User: The target is a bacterial DUF4258 domain-containing protein: MRHKWLPATLAGIRELAAQRKVRFTPKALQALAALDLGLDQEDACGVLLDLAPGDLVKRRVSRKTGEWMYVFEPTVAGTVIYVKMVLRDDCVVISFHDEGGEGDESD

The starting nanobody, numbered sequentially along its chain: QVQLQESGGGLVQPGGSLRLSCAASGSTSSIRDMGWYRQPPGKQREWVATILIAGLKLYADSVKGRFAISRDNAKNTVYLQMNDLKPEDTAVYYCNARLDYGESWGQGTQVTVSS

Co-folded model of the target and the binder:
């Protein structure tokens, strides 16, 4: 499905990633390390830069904060990665894990 | 649509080198990343290497240090330099482009590493 809001959202994500205005929650950092892909946070910014509109899974409103959460599933190194984030003055990555992770379904 | 054309496969002795090329044509502005997969005889296709739009290069453990992916943006072409080839590298090698929507595959090029 093609969403009219998605091009602007992707441009925003890519701009923040290009400026390295990306931070990871402690849970997301642990998940990134557990991927066994050798990716550090700098590399994960590269993944965000490469997000395609077809990678979108959904967006939903956070029950805790009322802000939009965006979920993408890009293929990285032959592996489908679950990526969840919110956009503020920076890009806050909440989830960054493979299919084996339960994902952050709360909030 | 994006079309991918591989070339550079062949027969080589163990320890030898080959360079694969993948030329992209068509709607190339929709390409997010490009990479290489391979299908060994009787096995499932497996990921080999990817180059992201920002230039990050990722490799499967089995080829790290031996294979190098690169890109010539002016030619819309991605290369796979394969050094120190081993019999287990024998496979059909496929170019892949991940697009805004979906992906595109080349037809494959055979690499055979044999004494």
């Amino acid at each position: 499905m093609r969403h009219k809001w998605l091009p602007a959202t992707l441009a925003g994500i890519r701009e923040l990633a290009a400026q390295r205005k990306v931070r990871f929650t402690p849970k997301a950092l642990q998940a990134l390390a557990a991927l066994d892909l050798g990716l550090d946070q700098e590399d994960a910014c590269g993944v965000l830069l490469d997000l395609a509109p077809g990678d979108l899974v959904k967006r939903r409103v956070s029950r805790k904060t009322g802000e939009w959460m965006y979920v993408f599933e890009p293929t990285v190194a032959g592996t489908v990665i679950y990526v969840k984030m919110v956009l503020r003055d920076d890009c806050v990555v909440i989830s960054f894990h493979d299919e084996g992770g339960e994902g952050d379904e709360s909030d | 649509q994006v079309q991918l054309q591989e070339s550079g496969g062949g027969l080589v002795q163990p320890g030898g080198s080959l360079r694969l090329s993948c030329a992209a044509s068509g709607s190339t502005s929709s390409i997010r990343d490009m990479g290489w997969y391979r299908q060994p005889p009787g096995k499932q296709r497996e990921w080999v290497a990817t180059i992201l739009i920002a230039g990050l290069k990722l490799y499967a453990d089995s080829v790290k240090g031996r294979f190098a992916i690169s890109r010539d943006n002016a030619k819309n072409t991605v290369y796979l330099q394969m050094n120190d080839l081993k019999p287990e590298d024998t496979a059909v090698y496929y170019c892949n482009a991940r697009l805004d929507y979906g992906e595109s595959w080349g037809q494959g090029t055979q690499v055979t590493v044999s004494s």

Model: All structures and outcomes here are computed predictions, untested by experiment.

User: The first trial gives the binder lysine in place of Ile53 and histidine in place of Arg98. Is binding increased, decreased or unchanged?

Model: Sharply decreased, the prediction says, with no reliable pose. Ile53 in CDR2 and Arg98 in CDR3 both hydrogen-bond to target Asp50, and Arg98 forms a salt bridge with target Asp55. Shorter, mostly neutral histidine probably cannot replace that bridge, though either swap could be responsible.

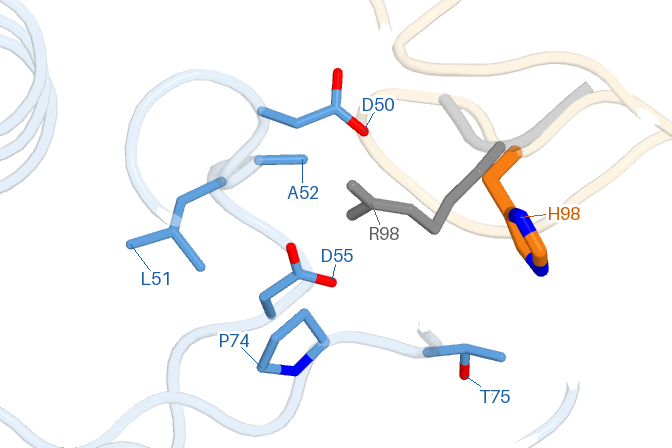
Histidine in place of Arg98 near Asp50 and Asp55, with the old side chain gray, the new orange and target residues blue. The close-ups each come from a single predicted structure, whose polar contacts are dashed; the discussion ignores those that don't recur across predictions.

User: What would you expect from phenylalanine in place of Asp100 and methionine in place of Tyr101?

Model: Expect much weaker binding. In the reference, still the starting design, these CDR3 residues lie against target Pro53 and Gly54, and Tyr101 also reaches target Arg2. Changing both leaves the binder's placement uncertain.

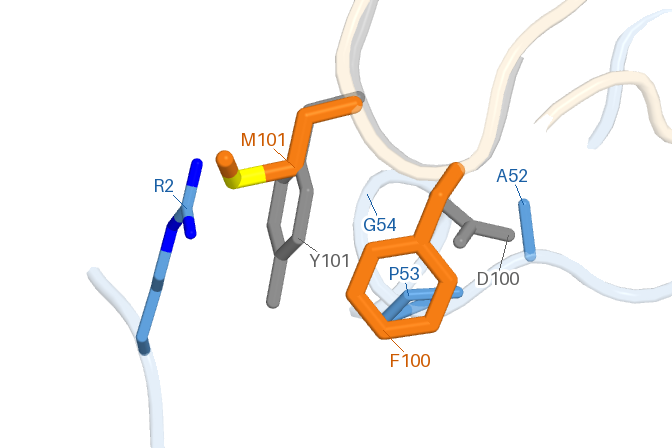
Phenylalanine at 100 and methionine at 101, overlaid on the reference pose near Arg2, Pro53 and Gly54.

User: How does glycine in place of Asp100 fare?

Model: Far worse, with no dependable predicted pose. Asp100 packs against target Pro53 and makes a backbone-to-backbone hydrogen bond with target Gly54. Glycine could keep that bond, but removes the side chain and may loosen the loop.

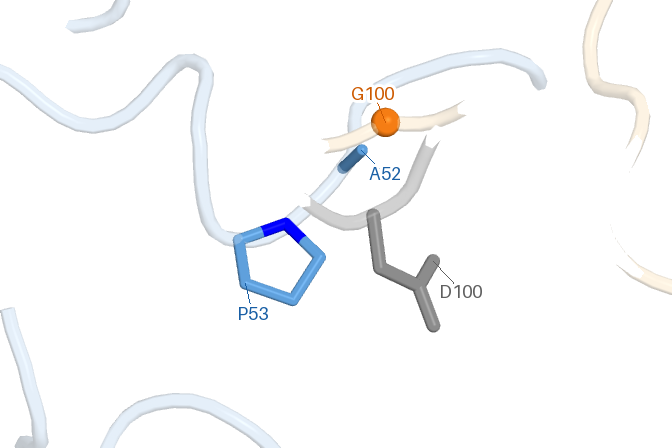
Glycine in place of Asp100, beside target Ala52 and Pro53.

User: How would you classify the effect of glutamine in place of Tyr101?

Model: A large predicted decrease, with no convincing pose. Tyrosine offers a broad ring to target Arg2, Pro53 and Gly54, which flexible, polar glutamine presumably cannot match.

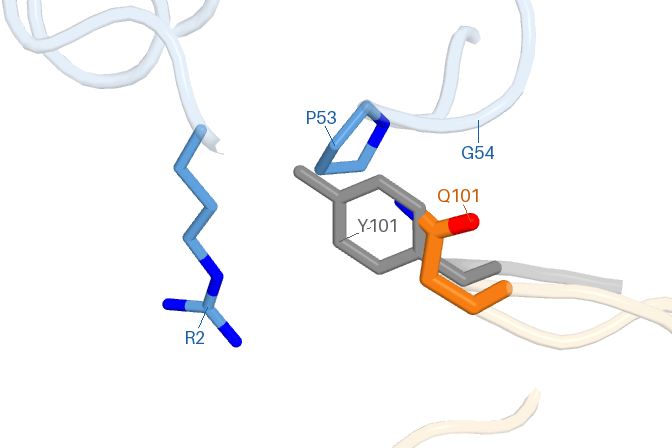
Glutamine in place of Tyr101, near target Arg2, Pro53 and Gly54.

User: What should I expect from tryptophan in place of Leu58 and threonine in place of Tyr101?

Model: Much weaker binding, likely, and no settled pose. Leu58 in CDR2 rests on target Leu39 and Ala77. Tryptophan may crowd that hydrophobic patch, but losing the tyrosine could be enough.

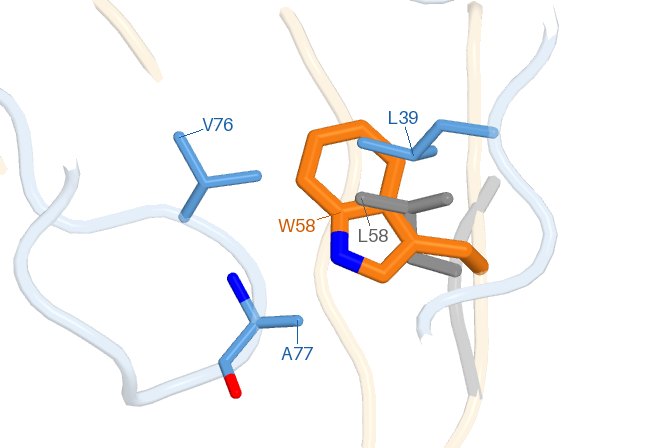
Tryptophan in place of Leu58, overlaid on the reference pose near Leu39, Val76 and Ala77.

User: How does tryptophan in place of Arg32, with asparagine in place of Arg98, compare with the reference?

Model: It is predicted to fare far worse, without a trustworthy pose. Arg32 in CDR1 touches target Ala52 and sits near the like-charged target Arg14. Any relief of repulsion may be outweighed by removing two positive charges near target Asp50 and Asp55.

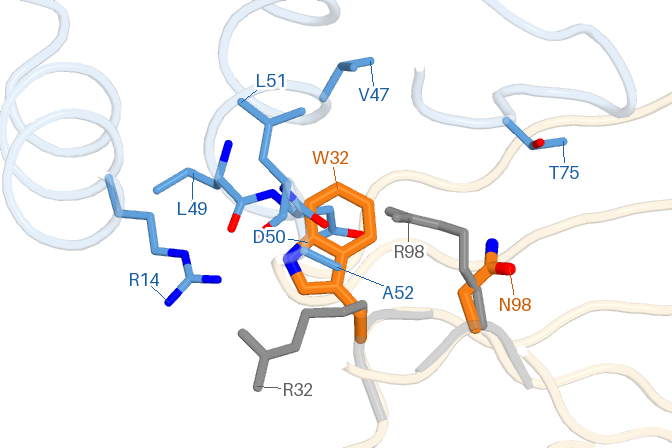
Tryptophan at 32 and asparagine at 98, overlaid on the reference pose near Arg14, Asp50 and Ala52.

User: Does tyrosine in place of Asp100 increase binding, decrease it or leave it unchanged?

Model: Predicted binding drops steeply, and the pose becomes unreliable. Neither a large ring nor glycine substitutes for aspartate against target Pro53, suggesting that this compact side chain helps shape the loop.

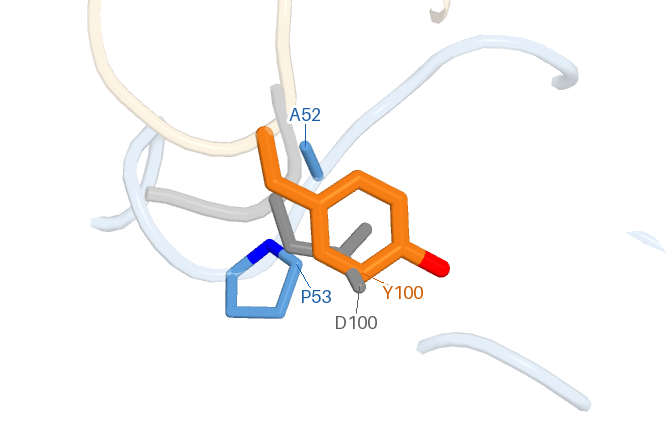
Tyrosine in place of Asp100, beside target Ala52 and Pro53.

User: What would you expect with arginine in place of Ile53 and serine in place of Tyr101?

Model: Expect far weaker binding, with no clear placement. Arginine might seem suited to target Asp50, which Ile53 contacts, but serine gives up the ring against target Pro53 and Gly54. Their effects cannot be separated.

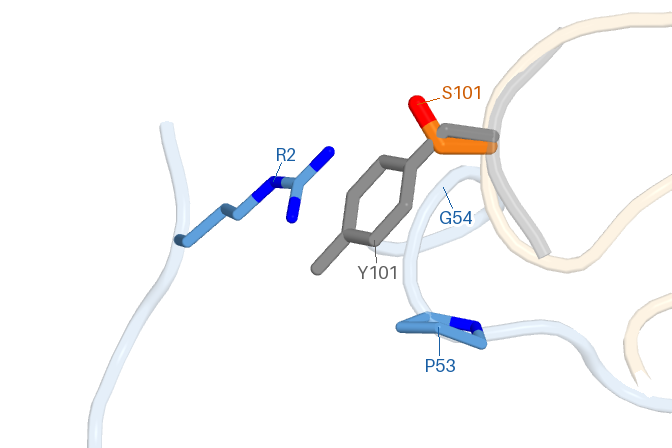
Serine in place of Tyr101, overlaid on the reference pose near Arg2, Pro53 and Gly54.

User: How does phenylalanine in place of Leu56 fare?

Model: About equally, by prediction, so leucine stays. This CDR2 position trades target Asp43 for Glu42 and Gly46 on the target. Binder Leu52 shifts from target Val47 to Gly46, and binder Tyr37 meets target Gly78. The ring seems to rearrange packing without improving it.

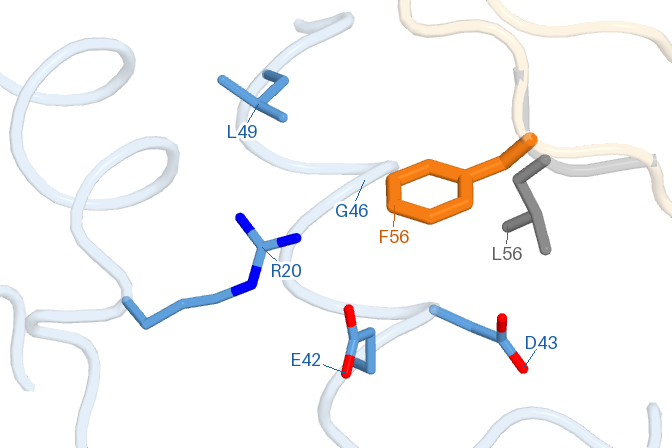
Phenylalanine in place of Leu56, near target Glu42, Asp43 and Gly46.

User: How would you classify serine in place of Asp33?

Model: Predicted binding increases, and this becomes the reference. Asp33 in CDR1 places a negative charge near target Asp50. Serine makes no lasting contact, so the gain probably comes from removing repulsion. Binder Ala54 also now touches target Leu49.

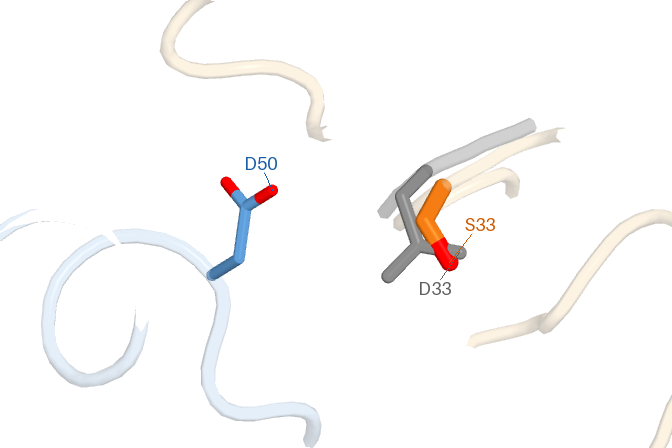
Serine in place of Asp33, near target Asp50.

User: What should I expect from tyrosine in place of Arg98 and serine in place of Asp100?

Model: Much weaker binding, probably, with no credible pose. Tyrosine cannot form arginine's salt bridge to target Asp55, and serine alters the residue against target Pro53. Either could undo CDR3's hold.

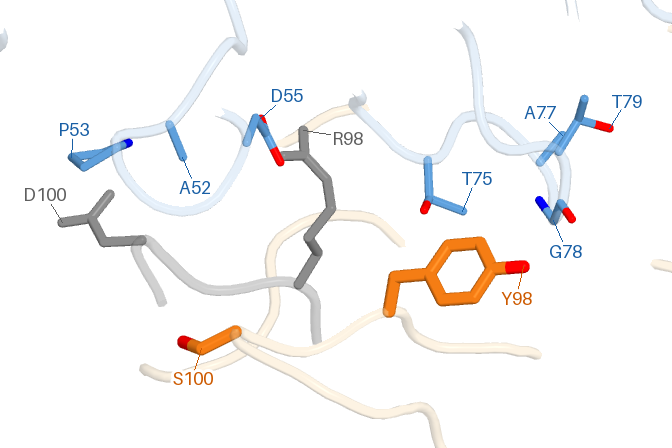
Tyrosine at 98 and serine at 100, near target Pro53 and Asp55.

User: How does methionine in place of Ile53, with serine in place of Ala54, compare?

Model: It fares better in the prediction, and both swaps join the reference. Met53 keeps the backbone hydrogen bond and packing with target Asp50. Ser54 gives up alanine's contact with target Leu49 and only grazes the target's Gly46 and Asp50. These contacts do not explain the gain or say which swap supplies it.

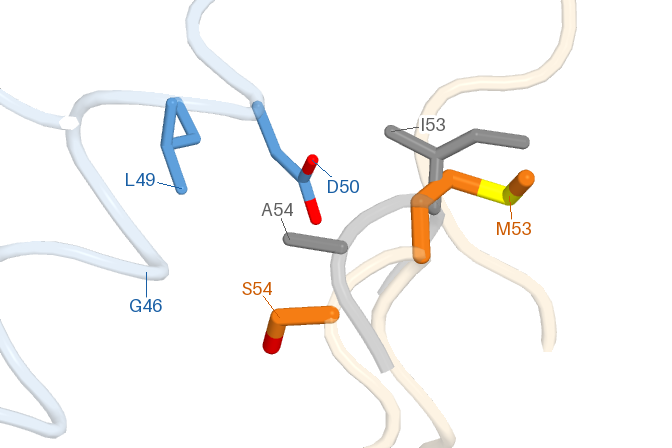
Methionine at 53 and serine at 54, near target Gly46, Leu49 and Asp50.

User: Is binding increased, decreased or unchanged with aspartate in place of Arg32 and leucine in place of Asp100?

Model: Greatly decreased, as modelled, with the pose in doubt. Aspartate might complement target Arg14, but returns negative charge to the neighborhood of target Asp50. Leucine also replaces the apparently sensitive Asp100, so the cause is ambiguous.

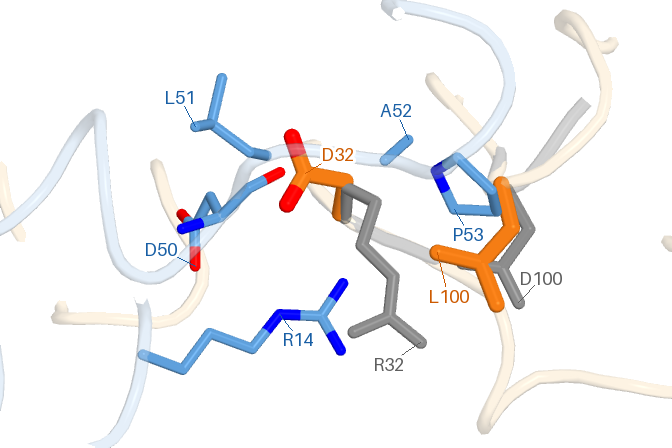
Aspartate at 32 and leucine at 100, overlaid on the reference pose near Arg14, Asp50 and Pro53.

User: What would you expect from glutamine in place of Arg32?

Model: Expect much weaker binding. Glutamine keeps the contact with target Ala52 and removes the like charge near target Arg14, so the contacts alone do not account for this. Arginine's attraction to nearby target Asp50 may matter more than that repulsion.

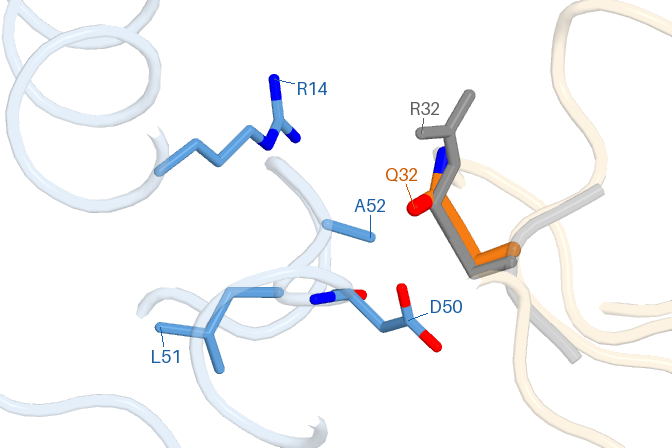
Glutamine in place of Arg32, near target Arg14, Asp50 and Ala52.

User: How does lysine in place of Leu52, with asparagine in place of Asp100, fare?

Model: Far worse, with no firm predicted pose. Lysine brings a charge to where Leu52 in CDR2 meets hydrophobic target Val47. Asparagine keeps aspartate's shape beside target Pro53 but drops its charge. Either could be costly.

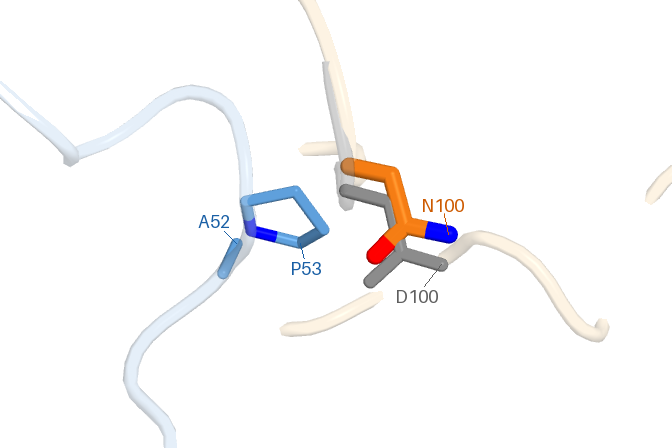
Asparagine in place of Asp100, beside target Ala52 and Pro53.

User: How would you classify tyrosine in place of Leu58 plus glutamine in place of Tyr101?

Model: A large predicted decrease, with uncertain placement. Glutamine at 101 is already damaging alone, so this says little about how tyrosine suits target Leu39 and Ala77.

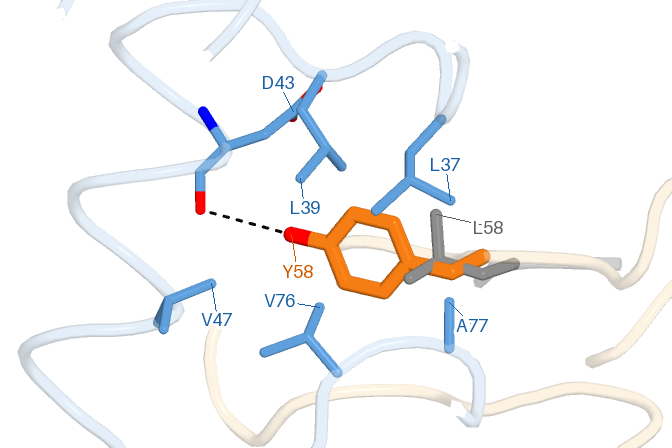
Tyrosine in place of Leu58, near target Leu39, Val76 and Ala77.

User: What should I expect from threonine in place of Leu52 and glutamine in place of Leu58?

Model: Weaker binding, likely. Thr52 and Ser54 gain hydrogen bonds to target Asp50, and Gln58 gains one to the backbone of target Ala77. However, packing against target Val47 and Leu39 disappears, as does Met53's hold on target Asp50. The new polar bonds apparently fail to repay those losses.

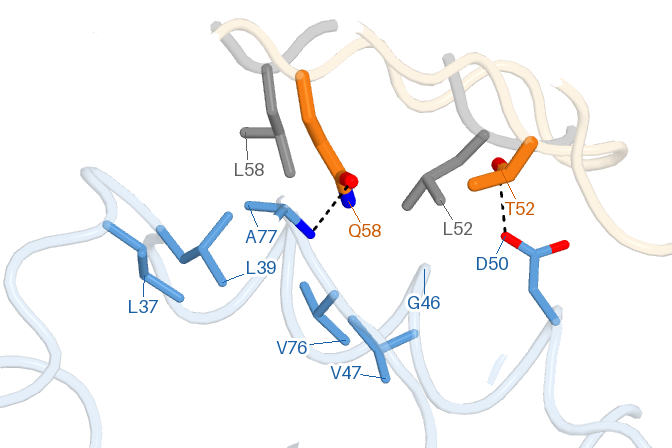
Threonine at 52 and glutamine at 58, near target Leu39, Val47, Asp50 and Ala77.

User: How does phenylalanine in place of Leu52, with threonine in place of Glu103, compare?

Model: It is predicted to fare better and becomes the reference. Phe52 packs against the target's Asp50 and Val76 instead of Val47. Ser54 now hydrogen-bonds to target Asp50 and the Gly46 backbone and touches target Leu49, while Met53 loses its packing on Asp50. Position 103 in CDR3 makes no steady contact either way. The ring may seat CDR2 better, but removing glutamate's charge could also help.

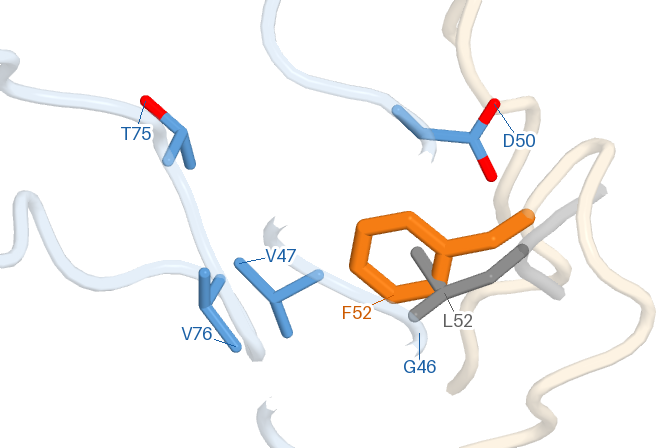
Phenylalanine in place of Leu52, near target Val47, Asp50 and Val76.

User: Is binding increased, decreased or unchanged with glycine in place of both Arg32 and Asp100?

Model: Strongly decreased, in the prediction. In this reference Arg32 forms a salt bridge with target Asp50 and touches target Ala52, and glycine does neither. Gly100 keeps the backbone bond to target Gly54 but loses target Pro53. Ser54 loses hydrogen bonds to target Gly46 and Asp50, though Met53 regains its packing. Both swaps plausibly contribute.

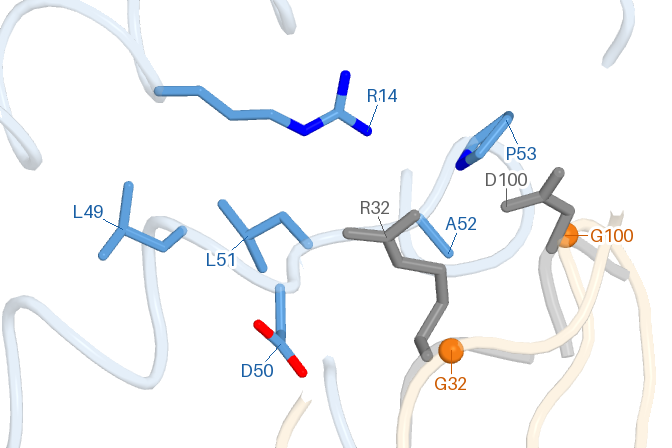
Glycine at 32 and 100, near target Arg14, Asp50, Ala52 and Pro53.

User: Which design is best overall?

Model: The one carrying Ser33, Phe52, Met53, Ser54 and Thr103. It has a confidently modelled interface and is predicted to bind far better than the start: QVQLQESGGGLVQPGGSLRLSCAASGSTSSIRSMGWYRQPPGKQREWVATIFMSGLKLYADSVKGRFAISRDNAKNTVYLQMNDLKPEDTAVYYCNARLDYGTSWGQGTQVTVSS

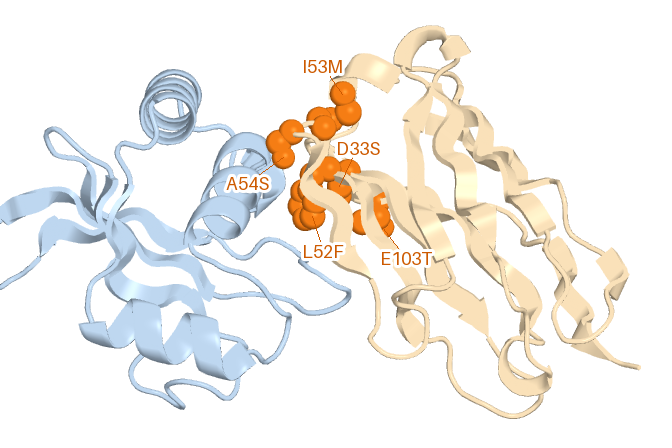
The final complex, with the target pale blue, the binder pale orange and side chains that differ from the start as orange spheres.

User: What does this target want from a binder?

Model: The predictions favor surrounding target Asp50 with positive charge and hydrogen-bond donors. Arg32 forms a salt bridge with it, Ser54 and the Met53 backbone hydrogen-bond to it, and Arg98 holds its backbone while pairing with target Asp55. Nearby position 33 does better with neutral serine than with aspartate.

Against target Pro53 and Gly54, they favor Asp100 and the ring of Tyr101, which in the final design also hydrogen-bonds to the backbone of target Met1.

Hydrophobic side chains suit the rest: Phe52 against target Val76, Leu58 against target Leu39 and Ala77, and framework Trp47 against target Ala77 and Gly78. Position 56 accepts leucine or phenylalanine.

The predictions argue against placing negative charge beside target Asp50, making positions 52 and 58 polar together, and replacing Arg32, Asp100 or Tyr101. Arg98 also looks worth keeping, although it is only ever changed alongside another residue.